The target was a DUF3037 domain-containing protein from Actinomycetota: MRDVYEYAVIRVVPRVERGELINAGVVLYCQPRDYLCARVELDETRLHALDAHADVDGVRHALGAYELSCTTDAGPLGGEPLGSRFRWLTAPRSTIVQTGPVHAGLTADPGAELERLVARLVRSL

The starting nanobody, numbered sequentially along its chain: EVQLVESGGGVVQPGGSLRLSCAASGFTVSEYGLYWYRQAAGIERELIAYIDTKGKIYYVDSVKGRFTISRDNSENTMYLQMNSLRAEDTGLYYCARLESDDDGDSVLLDEKLHWGQGTLVTVSS

The predicted pose of the binder on its target:
């Protein structure tokens, strides 16, 4: 049985004013299955191609916050329902780490779908 | 030929109501997953509601409790009842049908929907 899920790509935009970006993760929410998770993978070579002076450790920390915000009760999103966390994580922002638009799909296994989306949308062939 | 024709859009004050219709031809509405999307100016279409072949219904959090999707098989028509409308509900509203029922575990809706032409909803005082 497949359920509707929502996802967004997590992007790194090292110079926000330039609008150049790389995909560095996916956050996925499946309300019918009470599932929220993010998976991040930073390609440092691509990041440095856009900005040779990028703060890689700062970017990794910001990306990691997406993963932690999905699962931990600690921090500013602790105690919030998963849908509220997803909406906060995917709200439009002009920060170095931000998401793209929310999209939808159908899946029988949201964990497997998250890994599939990371492979398709984040990794190089 | 598969066609989906939306109607019922218009101008309404905040707090008001509208009922959208999605008349189908070239297929039977009860045999497909059916979707409502909306598109505000300058952004991509977003999923708002879905009804599957078994009558299972999904709403995104921003419309849940305010919008009601339904299907009338005798009229071959899907509906969206929109209550308590807000300015942020302004946009083009599209109905869509899943292109085919794939037996796979997952499908990305962006790639697999047949779309109608849209009906404009404007919420302003």
């Amino acid at each position: 049985m497949r359920d509707v899920y929502e996802y967004a790509v997590i992007r790194v935009v090292p110079r926000v004013e330039r609008g150049e970006l790389i995909n560095a993760g996916v956050v996925l929410y499946c309300q019918p299955r009470d599932y929220l998770c993010a998976r991040v993978e930073l390609d440092e070579t691509r990041l440095h191609a856009l900005d040779a002076h990028a703060d890689v450790d700062g970017v990794r920390h910001a990306l990691g916050a997406y993963e932690l915000s999905c699962t931990t009760d600690a921090g500013p999103l602790g105690g919030e329902p998963l849908g509220s966390r997803f909406r906060w994580l995917t709200a439009p922002r002009s920060t170095i780490v931000q998401t793209g638009p929310v999209h939808a799909g159908l899946t029988a296994d949201p964990g497997a779908e998250l890994e599939r989306l990371v492979a398709r949308l984040v990794r190089s062939l | 030929e598969v066609q989906l024709v939306e109607s019922g859009g218009g101008v309404v004050q905040p707090g008001g109501s509208l009922r959208l219709s999605c008349a189908a031809s070239g297929f039977t509405v009860s045999e497909y997953g059916l979707y409502w999307y909306r598109q505000a100016a300058g952004i991509e279409r977003e999923l708002i509601a879905y009804i599957d072949t078994k009558g299972k219904i999904y709403y995104v959090d921003s419309v849940k409790g305010r919008f009601t999707i339904s299907r009338d098989n005798s009229e071959n028509t899907m509906y969206l009842q929109m209550n308590s409308l807000r300015a942020e509900d302004t946009g083009l509203y599209y109905c869509a049908r899943l292109e085919s029922d794939d037996d796979g575990d997952s499908v990305l809706l962006d790639e697999k929907l047949h779309w109608g032409q849209g009906t404009l909803v404007t919420v302003s005082s």

All structures and effects here came from comparing computed models, and none was measured.

The first mutant, D52S+L108R, was expected to leave the complex about as strong as before. Binder position 52, in CDR2, had no steady target contact with either side chain. In CDR3, Arg108 lay against the target's Tyr7 and Leu117 as leucine had, but brought a positive charge near the target's Arg120. The binder's Glu111 lost its salt bridge to that arginine, and the starting design stayed in place.

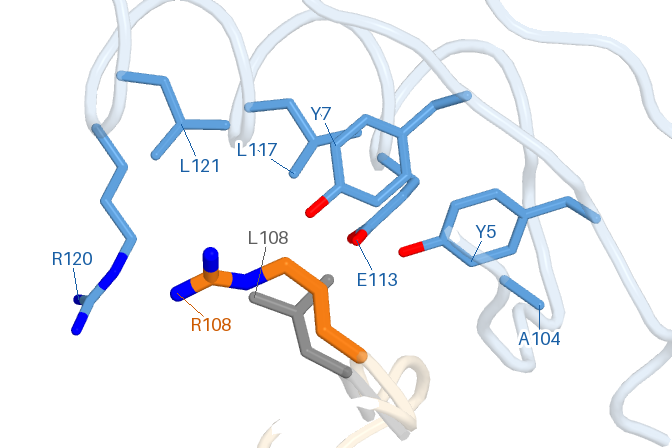
L108R near the target's Tyr7, Leu117 and Arg120, with the old side chain gray, the new one orange and target residues blue. Throughout, dashed lines are the polar contacts of just the one model drawn; the discussion ignores those that don't recur across predictions.

Y58W+E99R was worth a look, because it improved predicted binding. In CDR2, Tyr58 had touched the target's Val4, Gln31 and Pro32 and hydrogen-bonded to its Glu6. Tryptophan gave up that bond and rested against Val4, Glu6 and Pro32, while binder position 99 in CDR3 made no steady contact before or after. The larger ring offered a plausible explanation, though this pair alone could not assign credit. Both mutations were carried forward.

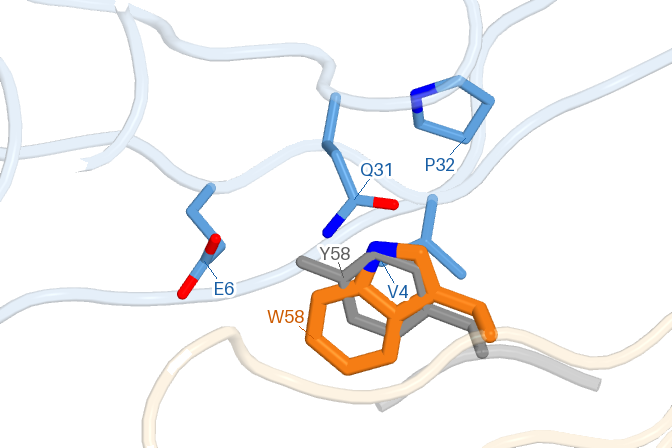
Y58W beside the target's Val4, Glu6, Gln31 and Pro32.

With W58K, the modelled association deteriorated sharply. The binder could not be placed with confidence, so there were no new contacts to interpret. Lysine might seem a natural partner for the target's acidic Glu6, but a thin, flexible chain probably could not replace a broad ring.

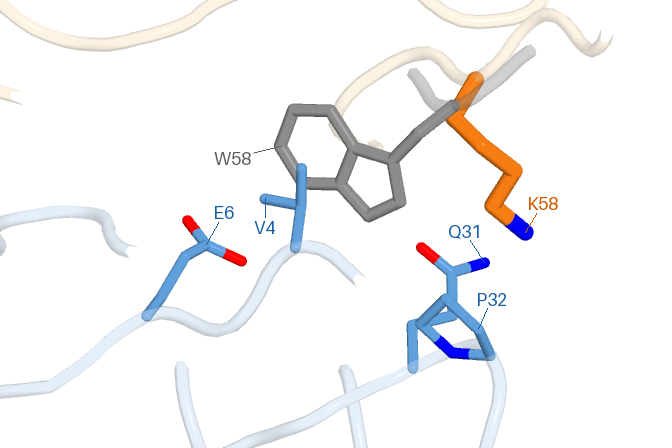
W58K with the target's Val4, Glu6, Gln31 and Pro32.

If tested, W58Y was predicted to come out behind the best design so far. Tyrosine recovered its hydrogen bond to the target's Glu6 and its contact with Gln31. Because the binder kept Arg99, this reversal isolated the advantage of tryptophan, whose wider surface apparently mattered more than the hydrogen bond.

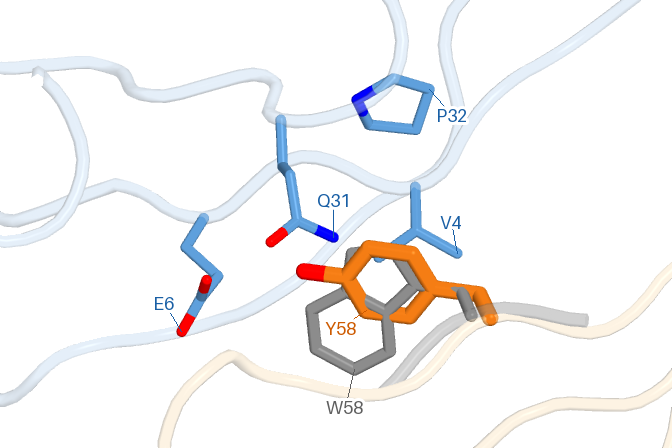
W58Y among the target's Val4, Glu6, Gln31 and Pro32.

V29F+W58Y was expected to weaken the complex. Neither valine nor phenylalanine at CDR1 position 29 engaged the target steadily, and Tyr58 made its familiar contacts. The binder's Asp61 gained a contact with the target's Arg87, apparently too little to offset losing tryptophan.

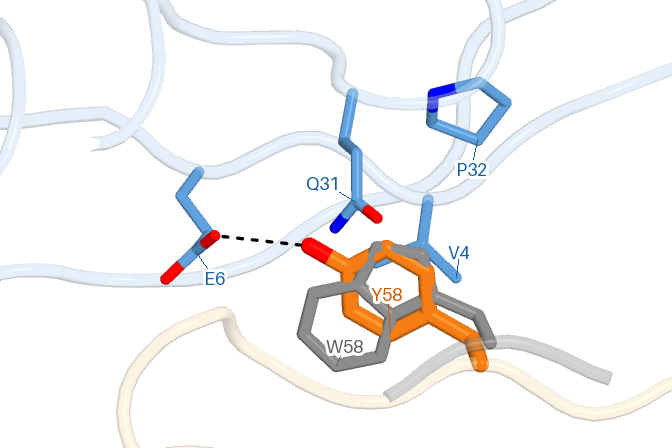
The W58Y half of the pair, with the target's Val4, Glu6, Gln31 and Pro32.

K56R deserved a look, because it hardly moved predicted binding. Lys56 in CDR2 had formed a salt bridge with the target's Asp3, whereas arginine leaned on the target's Met1. That particular bridge therefore seemed dispensable, at least while the side chain stayed positive. The mutation was not kept.

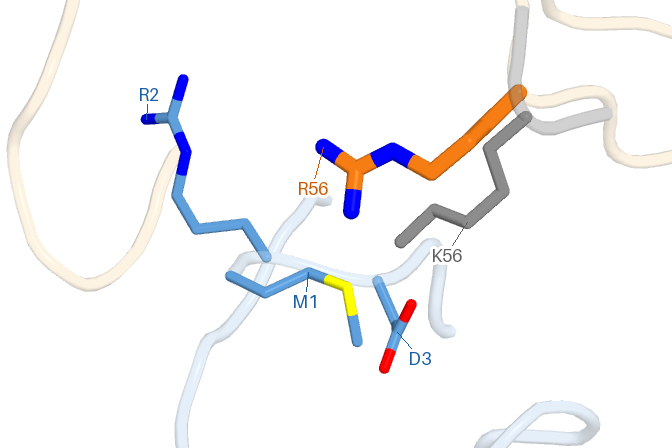
K56R beside the target's Met1, Arg2 and Asp3.

With S106Q+V107N, the association seemed to deteriorate in the model. In CDR3, Ser106 had hydrogen-bonded to the target's Thr107 and Glu113, and Val107 had paired backbone to backbone with the target's Leu106. Glutamine only grazed Leu106, and asparagine lay against the target's Leu117 instead. The binder's Asp105 also lost its backbone bond to the target's Ala108, suggesting that the two mutations together loosened the loop from the target strand.

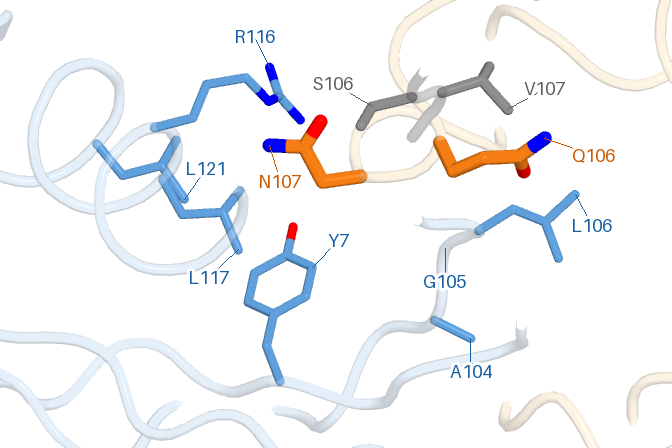
S106Q+V107N near the target's Leu106 and Leu117, with the old binder laid onto the new pose.

In a test, G104Q+D105E would be expected to finish level with the best design so far. Gln104 in CDR3 made a backbone hydrogen bond to the target's Arg2, which glycine had only brushed, while the binder's Val107 lost its packing against the target's Leu106. Glu105 kept aspartate's backbone pairing with the target's Ala108, a bond that does not use the side chain. Neither mutation was retained.

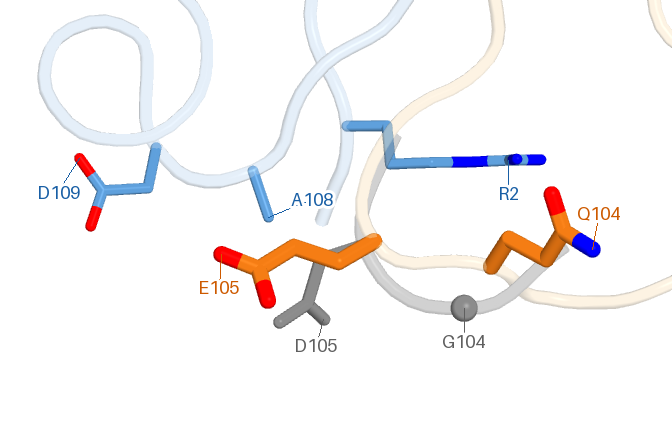
G104Q+D105E beside the target's Arg2, Ala108 and Asp109.

W58Y+G104S was predicted to weaken the complex. The binder's Ser104 also made a backbone hydrogen bond to the target's Arg2, and the same packing on the target's Leu106 disappeared. Tyr58 returned to its old contacts, and since that reversal had been unfavorable alone, it was the likelier cause.

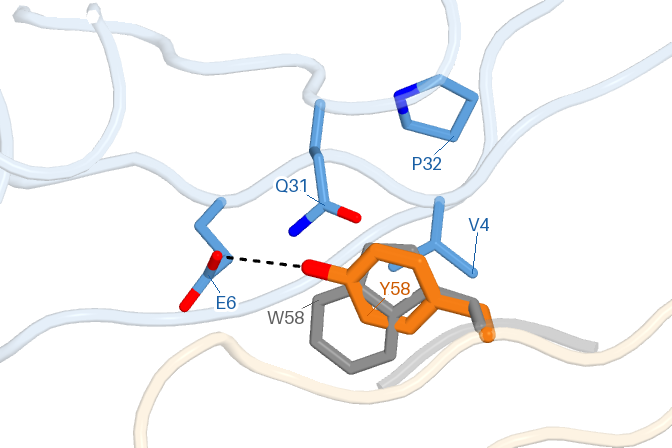
W58Y against the target's Val4, Glu6, Gln31 and Pro32.

W58N+D102W was worth a look, because it severely impaired computed binding. No reliable binding arrangement emerged. Asp102 in CDR3 had only skimmed the target's Arg2, whereas Trp58 had covered the target's Val4, Glu6 and Pro32. Losing that ring fit the earlier lysine result, although the added bulk at 102 could also have contributed.

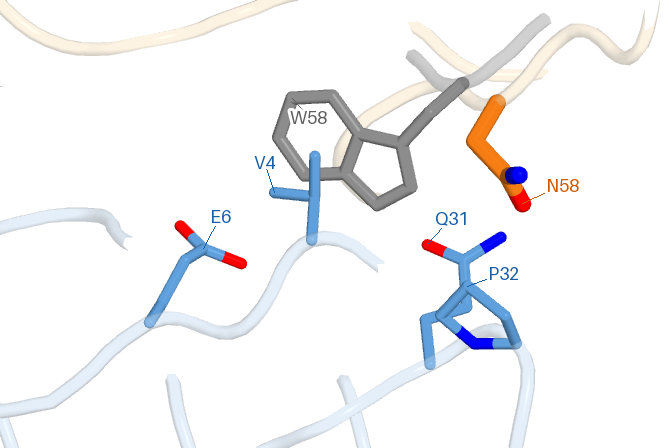
W58N with the target's Val4, Glu6, Gln31 and Pro32.

With S30D+W58Y, the predicted association weakened. CDR1 position 30 had no lasting target contact as serine or aspartate. Tyr58 again hydrogen-bonded to the target's Glu6, and the missing tryptophan remained the simplest explanation.

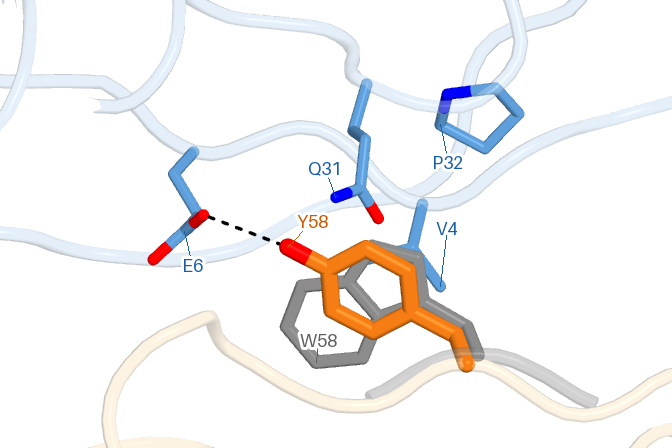
W58Y facing the target's Val4, Glu6, Gln31 and Pro32.

If tested, L108D+E111W was expected to trail the best design so far. In CDR3, Asp108 exchanged leucine's packing on the target's Tyr7 and Leu117 for a hydrogen bond to Tyr7 and a salt bridge to the target's Arg120. Trp111 lost glutamate's bridge to that arginine and found no steady partner. The new polar contacts apparently did not repay the combined losses.

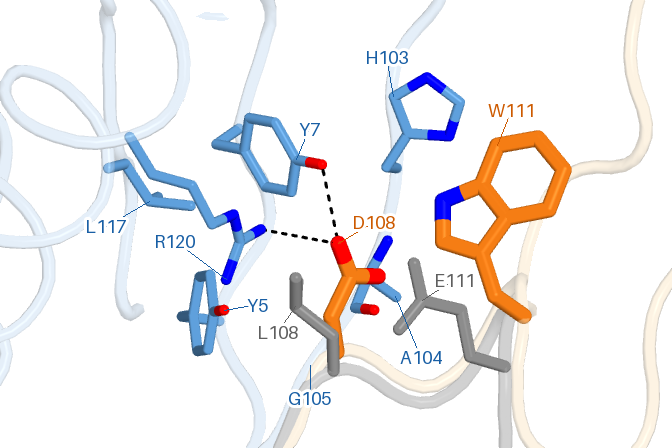
L108D+E111W near the target's Tyr7, Leu117 and Arg120.

Y59H was predicted to strengthen the complex. Histidine kept the backbone hydrogen bond from this CDR2 position to the target's Gln31, while the binder's Leu109 stopped touching the target's Leu106. These contacts did not explain the gain, but His59 became part of the best design so far.

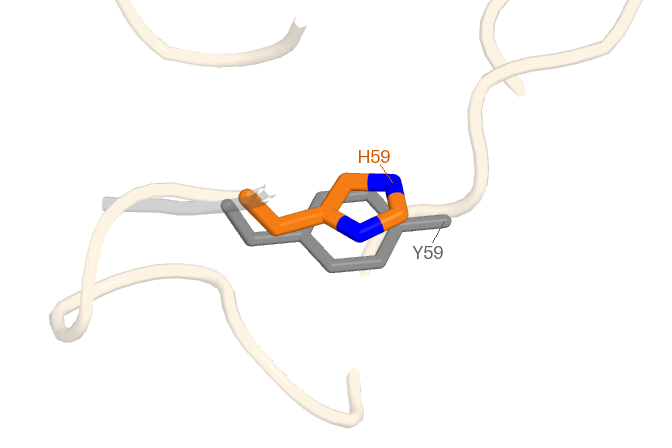
Y59H, with no target residue close enough to be drawn.

K56Y merited a look, because it greatly impaired predicted binding. Tyrosine lost the salt bridge to the target's Asp3 and settled against its Met1. Arginine had made the same trade without penalty, so the difference may have been positive charge, which can attract an acidic neighbor even without a direct bridge. The binder kept Lys56.

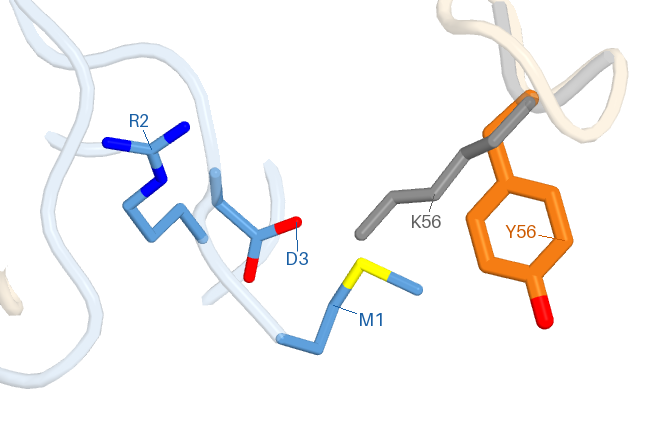
K56Y beside the target's Met1, Arg2 and Asp3.

With I57T+L108R, the modelled association improved, and both mutations were carried forward. CDR2 position 57 had no steady contact in either form. Arg108 preserved the packing on the target's Tyr7 and Leu117, presumably through its long hydrocarbon stem, despite the target's nearby Arg120. L108R had brought no gain alongside D52S in an earlier background, so Thr57 may have mattered, but neither mutation was isolated and the contacts gave no clear reason.

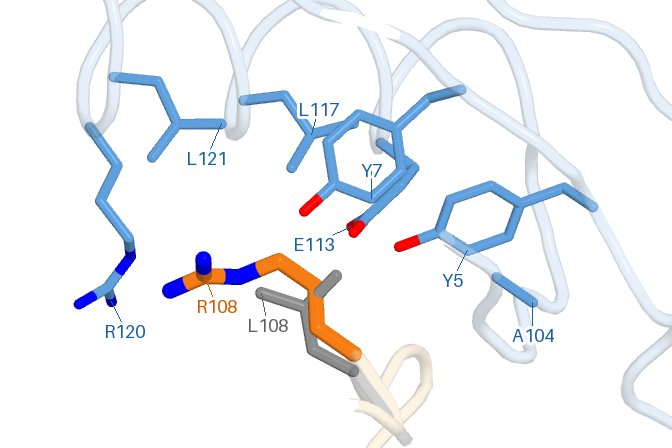
L108R among the target's Tyr7, Leu117 and Arg120.

In a test, W58Y+G104D would be expected to fall far behind the best design so far. Tyr58 made its usual contacts, but the binder shifted, and its position 104 traded a backbone hydrogen bond to the target's Arg2 for one to Arg116. The binder's Glu44, Tyr50 and Asp102 also lost contacts. The drop exceeded those of earlier tyrosine reversals, hinting that Asp104 added a cost in this background.

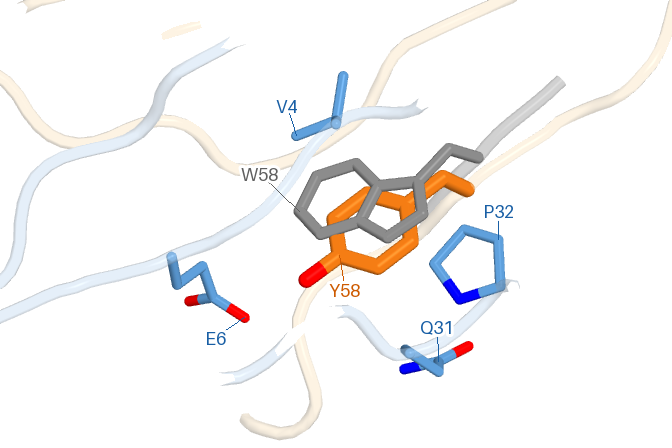
W58Y next to the target's Val4, Glu6, Gln31 and Pro32.

R108L+D110E was expected to leave the strength of the complex essentially unchanged. Leucine removed the positive charge near the target's Arg120, but touched its His103 rather than Tyr7 and Leu117. Also in CDR3, Glu110 kept aspartate's hydrogen bond to His103 and lost the one to Tyr7. Gains and losses may have cancelled, and the pair was not kept.

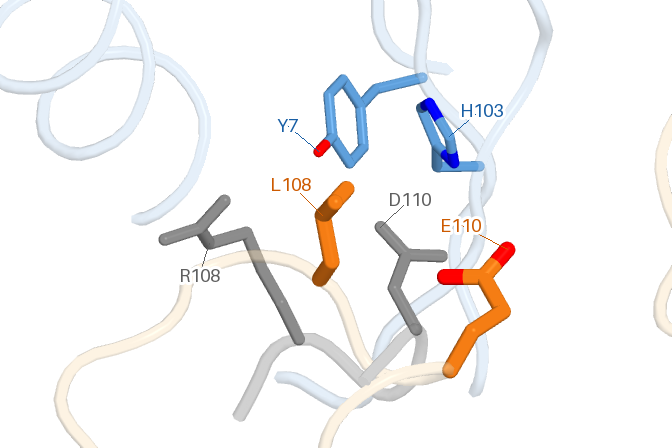
R108L+D110E near the target's Tyr7 and His103, with the old binder laid onto the new pose.

The best design overall carried I57T+Y58W+Y59H+E99R+L108R and was predicted to bind far better than the start, with a confidently modelled interface: EVQLVESGGGVVQPGGSLRLSCAASGFTVSEYGLYWYRQAAGIERELIAYIDTKGKTWHVDSVKGRFTISRDNSENTMYLQMNSLRAEDTGLYYCARLRSDDDGDSVRLDEKLHWGQGTLVTVSS

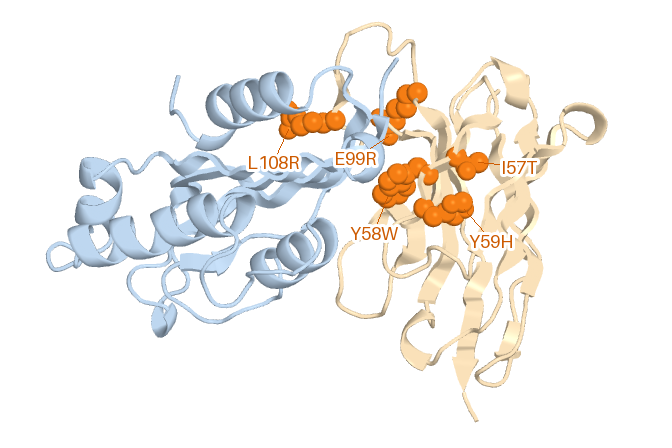
The whole final complex, with the target pale blue, the binder pale orange and side chains that differ from the start as orange spheres.

For this target, the predictions favored a binder anchored through CDR2 and CDR3. The clearest preference was a large aromatic side chain at binder position 58, over the target's Val4, Glu6 and Pro32: tryptophan beat tyrosine, and mutants with no ring there fared far worse. Position 56 suited lysine or arginine near the target's Asp3, and position 59 favored histidine over tyrosine for reasons that stayed unclear.

In CDR3, the favored designs paired the backbones of binder residues 105, 107 and 109 with the target's Ala108, Leu106 and Ala104. They kept the small, hydrogen-bonding Ser106 beside Val107, an acidic residue at 110 for the target's His103, and leucine or arginine at 108 for packing. The predictions argued against shrinking the binder's Trp58, replacing its Lys56 with tyrosine, or introducing S106Q+V107N or L108D+E111W, and suggested caution with aspartate at 104.